# A minibinder against endodeoxyribonuclease RusA

The starting design is an 84-residue minibinder that lays one strand and one helix against RusA, an enzyme that resolves Holliday junctions. All structures and changes in binding described here are computed, not measured.

Target: MDRMVIHGQCPSKSNSYHVVTLHGHGSLAKRKVLKEYERAFFIQCPLRDRMIQGYFEMHIDVYFTSQSHDLDNTLKIVLDCLQACRVIKNDNRCVKIVARKFIDKADPRIELELREEGV

Starting design: NHNVKIKIKTRIEYDEEGNKRVIQTFRLTGGIEKMSYSELRDLALRIIRKYHLRDSAIEKIIIEFGLDYITIIPTMFFPAPKKR

Predicted starting complex, target first:
Amino acid sequence: MDRMVIHGQCPSKSNSYHVVTLHGHGSLAKRKVLKEYERAFFIQCPLRDRMIQGYFEMHIDVYFTSQSHDLDNTLKIVLDCLQACRVIKNDNRCVKIVARKFIDKADPRIELELREEGV
Amino acid sequence: NHNVKIKIKTRIEYDEEGNKRVIQTFRLTGGIEKMSYSELRDLALRIIRKYHLRDSAIEKIIIEFGLDYITIIPTMFFPAPKKR
Repeated sequence: MDRMVIHGQCPSKSNSYHVVTLHGHGSLAKRKVLKEYERAFFIQCPLRDRMIQGYFEMHIDVYFTSQSHDLDNTLKIVLDCLQACRVIKNDNRCVKIVARKFIDKADPRIELELREEGV
Repeated sequence: NHNVKIKIKTRIEYDEEGNKRVIQTFRLTGGIEKMSYSELRDLALRIIRKYHLRDSAIEKIIIEFGLDYITIIPTMFFPAPKKR
């Protein structure tokens, strides 16, 4: 069972992406605040290069500064960060997510547990 | 996309303090096995966003990715009324 804490405010969807036109279609591009969160995630990540290759569950508690923030964008960003930090090989092995929302104005963060299947 | 079937079940619970929890189960089937994981993830997040945005009370979300289904279970929390 692998656990970690990443401090910082995970950005909302509206603050994370903007629409660009690519090949005649709309596509999403990252905003600066998301790139900054991803860098902070990488710096703080104690499980870098753990490289979980099998199926796993993600259990995550998300502490936002206010009730107005949504869990959905956080889940996408966190899975992308886990892959970029080589904590997991590929997010397509995530078979279950359990996410809970909390408010902590002083210390916005995530508390994350990865549970490997068949261990 | 057009062929994804969504079934919704709703359960309501009250705790000892009178706080209300509304638990919804969204079961998505039909064409799921033909979609890439990226498409399935985006679909699940769109469903969460659609229903989550109407109600900021969500305290918990469970998502399960099966071979031919996705299950999404948000829990919404409503505190007991206070007297004034």

The binder's third strand pairs with an edge of the target's sheet: Glu59, Ile61, Ile63 and Phe65 make backbone hydrogen bonds to target Lys101, Ala99, Ile97 and Val95, respectively. From the first helix, Tyr37 meets the loop around target Asn92, Arg41 forms a salt bridge with target Asp91, and Leu45 rests on target Asp72.

Each step applies its edits to the incumbent, the best design so far, and they carry forward only if the variant replaces it. Residues belong to the binder unless marked as the target's.

## The paired strand and neighbouring helix

Step 1 puts valine in place of both Ile62, which touches target Val98, and Ile63, which pairs with target Ile97. What follows for predicted binding is impairment. Both contacts survive, and Arg49 gains a salt bridge to target Asp70. Valine suits a strand but is a carbon smaller, so thinner packing may be the cost, though the contacts do not show it.

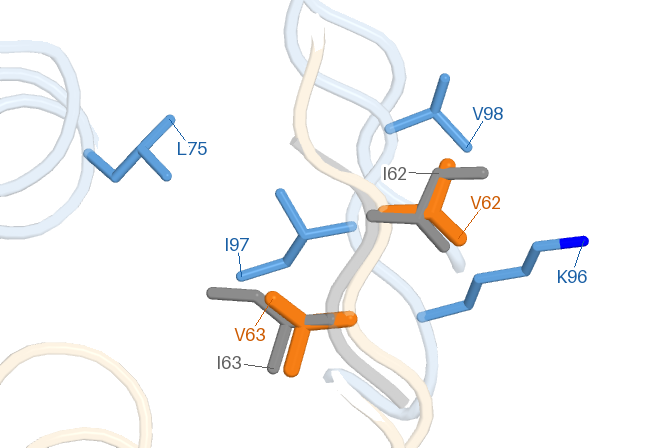
Valine in place of Ile62 and Ile63 near target Ile97 and Val98, with old side chains gray, new ones orange and target residues blue. Each close-up shows one of several predicted models, with close polar atoms joined by dashes; the description keeps to bonds found in a majority of the models.

Step 2 evaluates tyrosine in place of Leu45, which rests on target Asp72, and aspartate in place of Ile62, on target Val98. The result is modelled as a looser binder than the incumbent. Tyr45 shifts to target Leu75 and Lys76, while Asp62 only grazes target Ile97 and Val98. Aspartate, charged and a poor strand former, plausibly fits badly here, but either edit could be responsible.

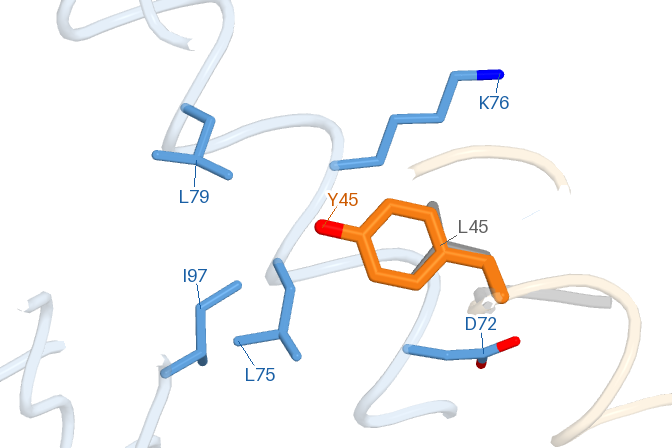
Tyrosine in place of Leu45, near target Asp72, Leu75 and Lys76.

Step 3 has leucine in place of Glu59, aspartate in place of Glu64 and tyrosine in place of Phe65. The old residues meet target Lys101, Lys96 and Val95, respectively. Built into the incumbent, the edits greatly loosen predicted binding. The variant has no reliable placement. Shortening residue 64 might strain its salt bridge to target Lys96, but that edit is not isolated.

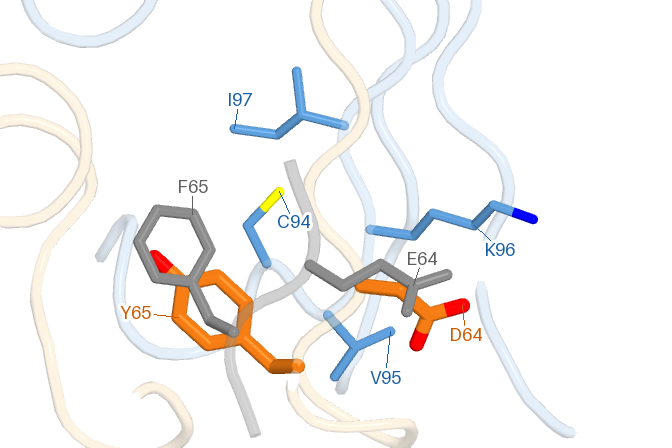
Tyrosine in place of Phe65 and aspartate in place of Glu64, near target Val95 and Lys96.

Step 4 puts leucine in place of both Lys60, which lies against target Arg100, and Glu64, the salt-bridge partner of target Lys96. Set against the incumbent, computed affinity comes out far behind. How the variant docks is uncertain. Both positions face long, charged target side chains, which may prefer polar neighbours.

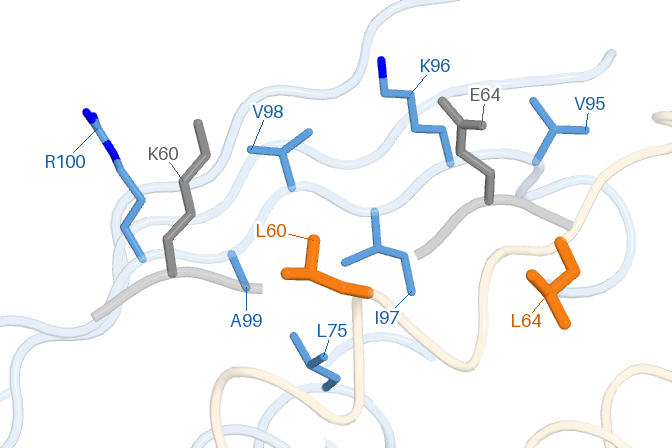
Leucine in place of Lys60 and Glu64, overlaid on the earlier pose near target Lys96 and Arg100.

Step 5 changes the binder with threonine in place of Ile12, which has no lasting target contact, and leucine in place of Phe65, on target Val95. The prediction is essentially no net effect, so the starting design stays. Leu65 keeps the backbone bond and packing, suggesting that a ring is unnecessary there. Tyr37 trades target Asp91 for target Tyr55 and Val95.

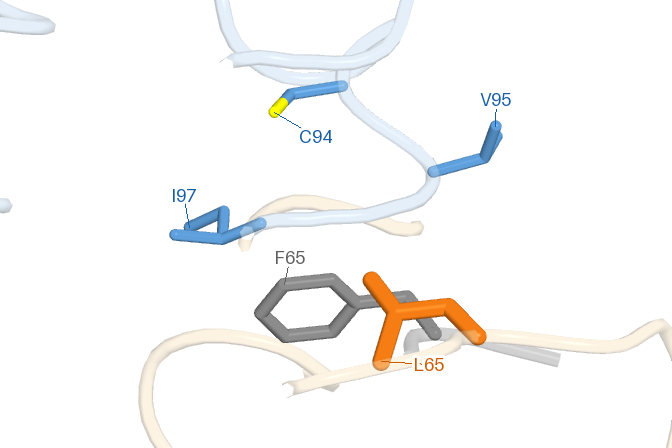
Leucine in place of Phe65, near target Cys94, Val95 and Ile97.

Under evaluation in step 6 are serine in place of Ala57, a loop residue without a steady partner, and arginine in place of Ile63, paired with target Ile97. The variant is expected to bind far more loosely than the incumbent. No dependable pose emerges. A long, charged side chain probably sits poorly beside this nonpolar part of the target.

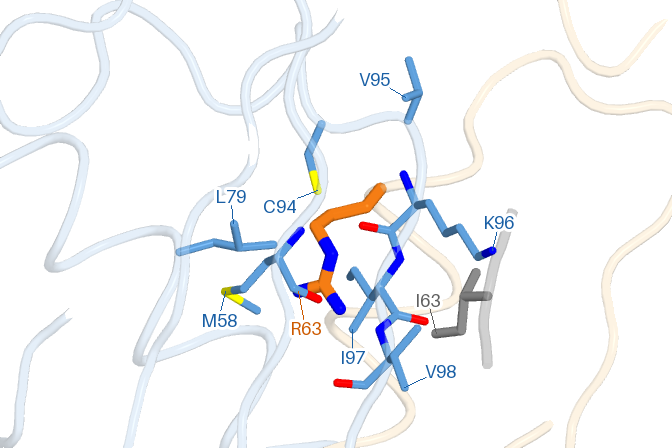
Arginine in place of Ile63, overlaid on the earlier pose near target Leu79 and Ile97.

Step 7 introduces glutamate in place of Arg49, close to the like charge of target Lys13, and histidine in place of Ile63, opposite target Ile97. Together they sharply loosen modelled binding, and the contacts cannot be read with confidence. Reversing the charge should ease repulsion, so the more polar residue at 63 is the likelier cause, though this is unproven.

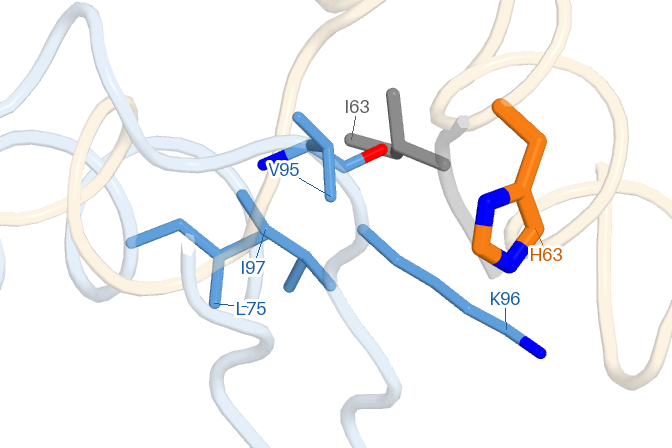
Histidine in place of Ile63, overlaid on the earlier pose near target Leu75 and Ile97.

## The binder's loops and the rim of the interface

Step 8 puts leucine in place of both Ser36, which makes no steady contact, and Phe65, on target Val95. Predicted affinity comes out ahead, and this variant becomes the incumbent. Leu36 now leans on target Asn92, while Tyr37 gains a backbone hydrogen bond to that residue and packing against target Tyr55 and Val95. Since Leu65 also appears in the neutral step 5, Leu36 is the likelier source of the gain.

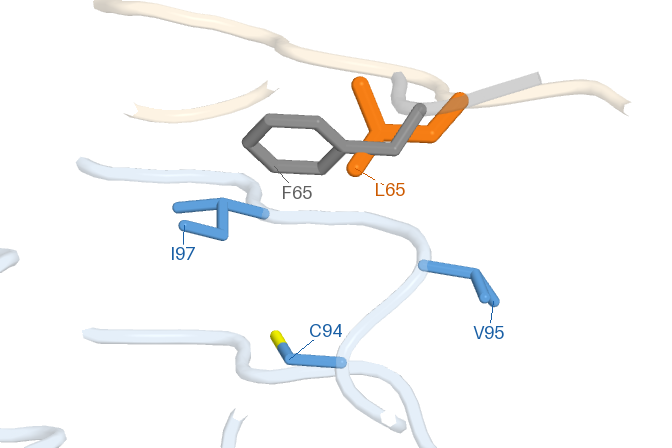
Leucine in place of Phe65, beside target Cys94, Val95 and Ile97.

Step 9 changes the binder with lysine in place of both Glu16 and Leu40, neither in regular contact with the target. What follows is enhanced predicted binding, and both edits carry forward. The lysines make no steady contact either, so the interface does not explain the result. An effect on the binder's own fold or charge is possible.

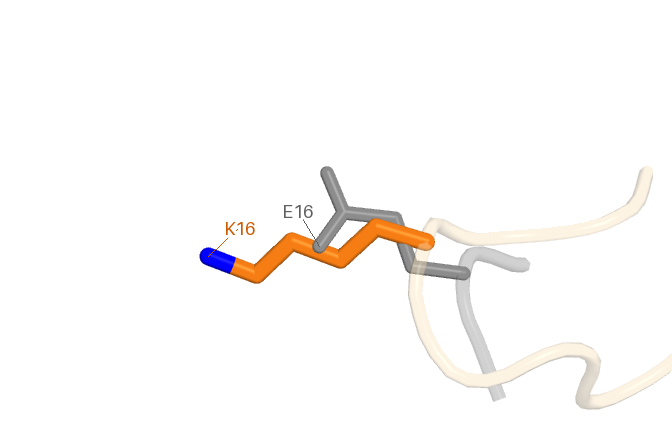
Lysine in place of Glu16, with no target residue near enough to draw.

Step 10 evaluates asparagine in place of Leu36, tyrosine in place of Asp55 and isoleucine in place of Leu65. The leucines touch target Asn92 and Val95, and Asp55 sits near target Asp70 and Asp72, with a backbone bond to target Lys101. The result is a far looser binder in the model. Asn36 loses its contact, Tyr55 only brushes the aspartates, and Ile65 keeps just its backbone bond. These losses probably add up.

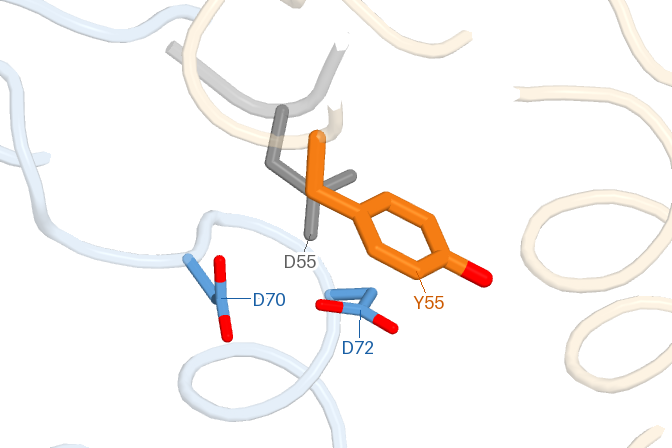
Tyrosine in place of Asp55, near target Asp70 and Asp72.

Step 11 has arginine in place of Glu13, serine in place of Leu36 and glutamate in place of Lys60. Glu13 has no steady partner, while the other two touch target Asn92 and Arg100. In the incumbent, these edits greatly weaken predicted binding and leave the pose unresolved. Giving up the Leu36 packing may contribute, and any attraction between Glu60 and target Arg100 appears insufficient to compensate.

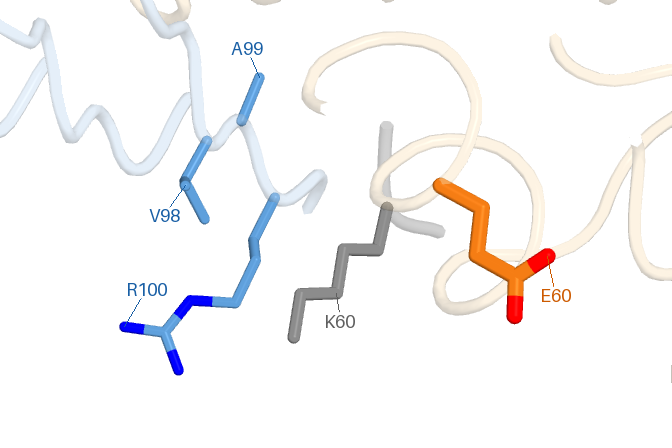
Glutamate in place of Lys60, overlaid on the earlier pose near target Arg100.

## Along the strand and the helix face

Step 12 puts methionine in place of Lys60, against target Arg100, and leucine in place of Ile63, paired with target Ile97. Computed affinity falls far behind the incumbent's, with no trustworthy docking. Leucine is as nonpolar as isoleucine but branches farther from the backbone, so shape may matter at 63. Losing the lysine is an equally open explanation.

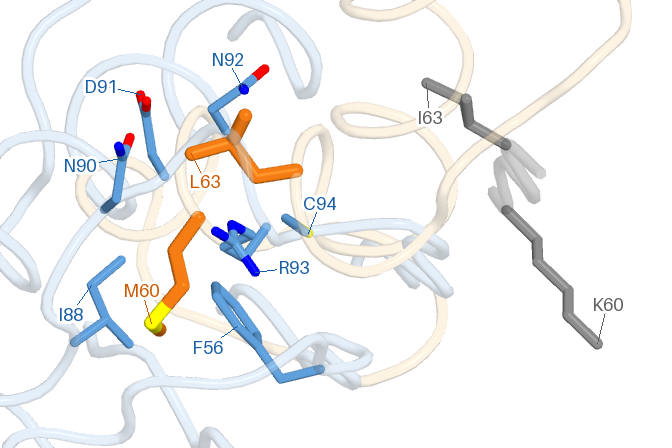
Leucine in place of Ile63 and methionine in place of Lys60, overlaid on the earlier pose with target Asp91, Asn92 and Cys94.

Step 13 brings tyrosine in place of Ser38, which touches and hydrogen bonds to target Asn92, and tryptophan in place of Glu59, paired with target Lys101. Severe impairment of predicted binding follows. The model settles on no clear arrangement, so crowding by either large ring is only a guess.

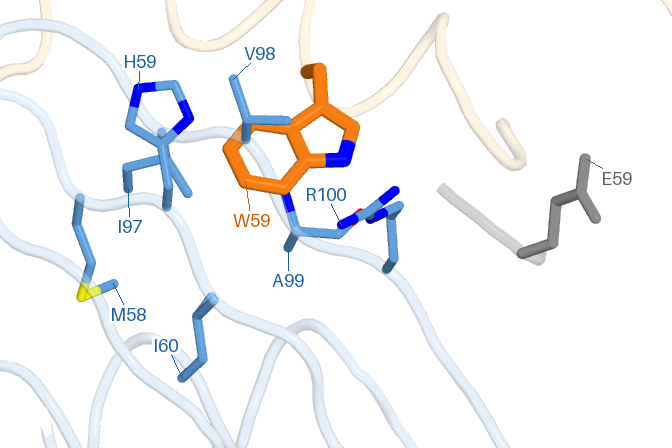
Tryptophan in place of Glu59, overlaid on the earlier pose near target Ala99 and Arg100.

Step 14 evaluates phenylalanine in place of Leu45, on target Asp72 and Lys76, and alanine in place of Leu65, on target Val95. This binder is predicted to be much looser than the incumbent, and its position is uncertain. The ring may be too bulky against the target helix, and alanine too short to cover the valine.

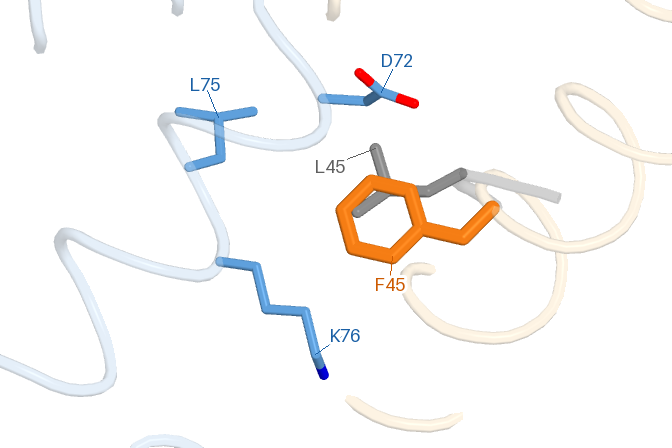
Phenylalanine in place of Leu45, near target Asp72, Leu75 and Lys76.

## The start of the helix and the ends of the strand

Step 15 has phenylalanine in place of Tyr37, which touches target Tyr55, Asn92 and Val95, and leucine in place of Ile61, which touches target Leu71 and pairs with target Ala99. Engineered into the incumbent, the pair greatly loosens modelled binding. No reliable contacts explain this. Losing a strand-favouring isoleucine may matter more than losing a hydroxyl, but the step cannot separate them.

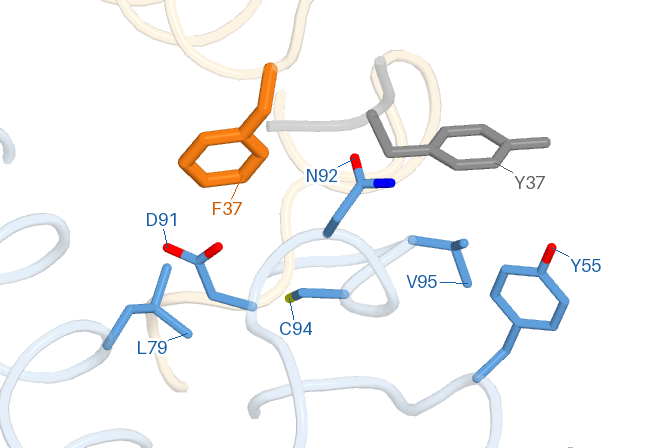
Phenylalanine in place of Tyr37, overlaid on the earlier pose near target Tyr55, Asn92 and Val95.

Step 16 puts arginine in place of Tyr37, lysine in place of Asp55 and glutamate in place of Lys60. Their target neighbours include Tyr55, Asp70 and Arg100, respectively. Expected affinity comes out far behind, without a credible pose. The new charges at 55 and 60 look complementary to the target, but any benefit may be outweighed by losing the ring at 37 or the lysine at 60.

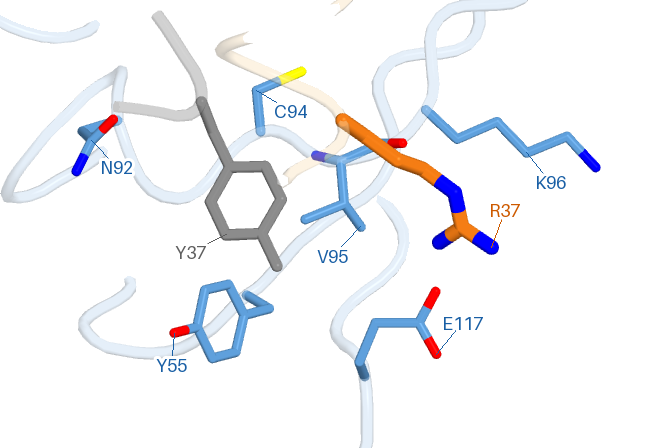
Arginine in place of Tyr37, overlaid on the earlier pose near target Tyr55, Asn92 and Val95.

Step 17 changes the binder with histidine in place of Ser56, which skims target Gln67 and Lys101, and isoleucine in place of Leu65, on target Val95. The predicted consequence is a large impairment. His56 gains contacts with target Ser68 and Lys101, but Ile65 and Tyr37 stop packing against target Val95, and Tyr37 also leaves target Tyr55. Step 10 shows the same losses, suggesting that isoleucine's shape disturbs this cluster.

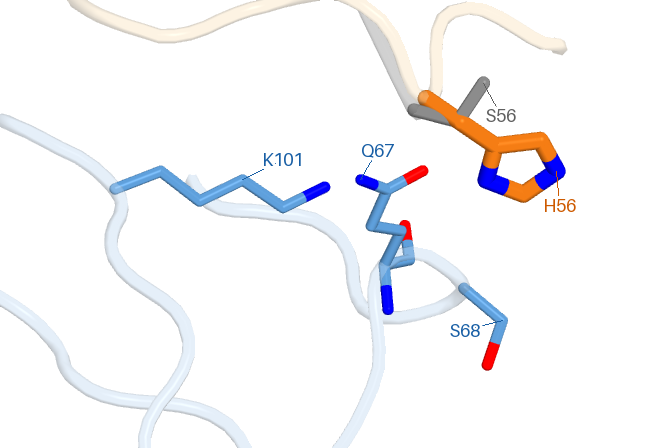
Histidine in place of Ser56, near target Gln67, Ser68 and Lys101.

Step 18 evaluates methionine in place of Leu36, phenylalanine in place of Tyr37 and asparagine in place of Ser38, all in contact with target Asn92. The result is predicted to bind more tightly and becomes the incumbent. All three positions keep their contacts. Ile48 and Ile61 take over from Leu45 on target Asp72, and Ser56 adds a backbone bond to target Asp70. A subtle reseating may explain the gain, with no single edit isolated. That Phe37 is tolerated here points toward Leu61 as the problem in step 15.

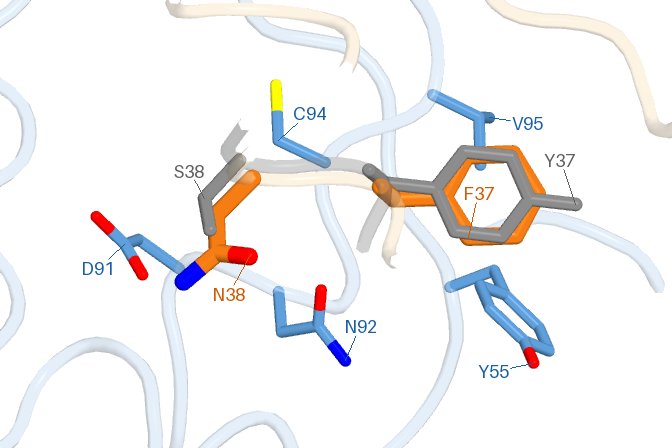
Phenylalanine in place of Tyr37 and asparagine in place of Ser38, near target Tyr55, Asn92 and Val95.

Step 19 has proline in place of Phe37, serine in place of Asn38 and phenylalanine in place of Leu65. Between them, the old residues cover target Tyr55, Asn92 and Val95. These edits greatly loosen computed binding. Pro37 touches only target Asn92 and Ser38 has no lasting contact, although Phe65 reaches target Val95 and Ile97. Proline lacks both an aromatic ring and a backbone NH, which plausibly undoes the hold on the target loop.

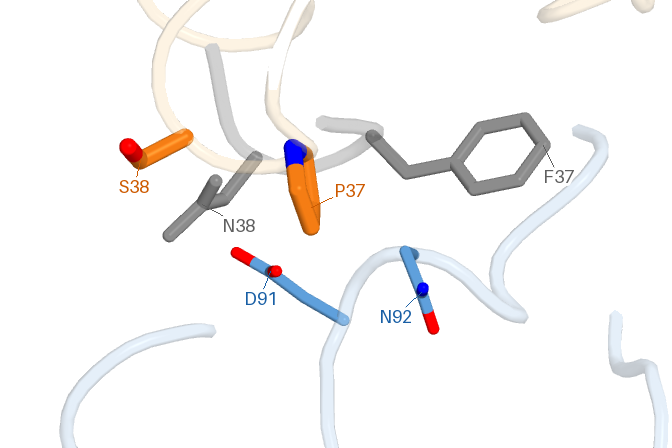
Proline in place of Phe37 and serine in place of Asn38 near target Asp91 and Asn92, with the old binder overlaid on the new pose.

## The whole interface

The best design is the step 18 variant, predicted to bind far better than the start. It carries Lys16, Met36, Phe37, Asn38, Lys40 and Leu65.

Final design: NHNVKIKIKTRIEYDKEGNKRVIQTFRLTGGIEKMMFNEKRDLALRIIRKYHLRDSAIEKIIIELGLDYITIIPTMFFPAPKKR

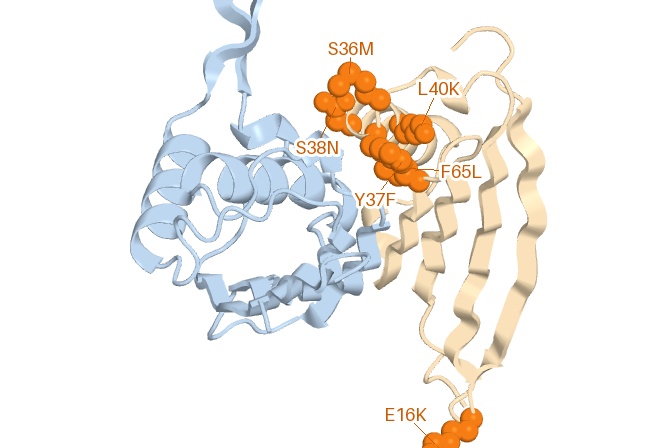
The final complex, with the target pale blue, the binder pale orange and side chains that differ from the start as orange spheres.

The predictions favor a binder strand whose residues 59, 61, 63 and 65 pair with the target backbone from Lys101 to Val95. Isoleucines at 61 to 63 supply nonpolar packing against target Leu71, Val98 and Ile97, with Glu59 and Lys60 retained beside them. Leucine at 65 covers target Val95, as phenylalanine also can.

At the target's Asn92 loop, they favor a flexible nonpolar residue at 36, an aromatic ring at 37 reaching target Tyr55 and Val95, and a small polar residue at 38. Along the helix, Arg41 bridges to target Asp91 and Ile48 rests on target Asp72.

They disfavor replacing Ile63 or Lys60, and also isoleucine, alanine or tyrosine at 65, proline or arginine at 37, and rings at 38, 45 or 59. Each of these comes with other edits, so the cautions are firmest where the pattern repeats, as at 60 and 63.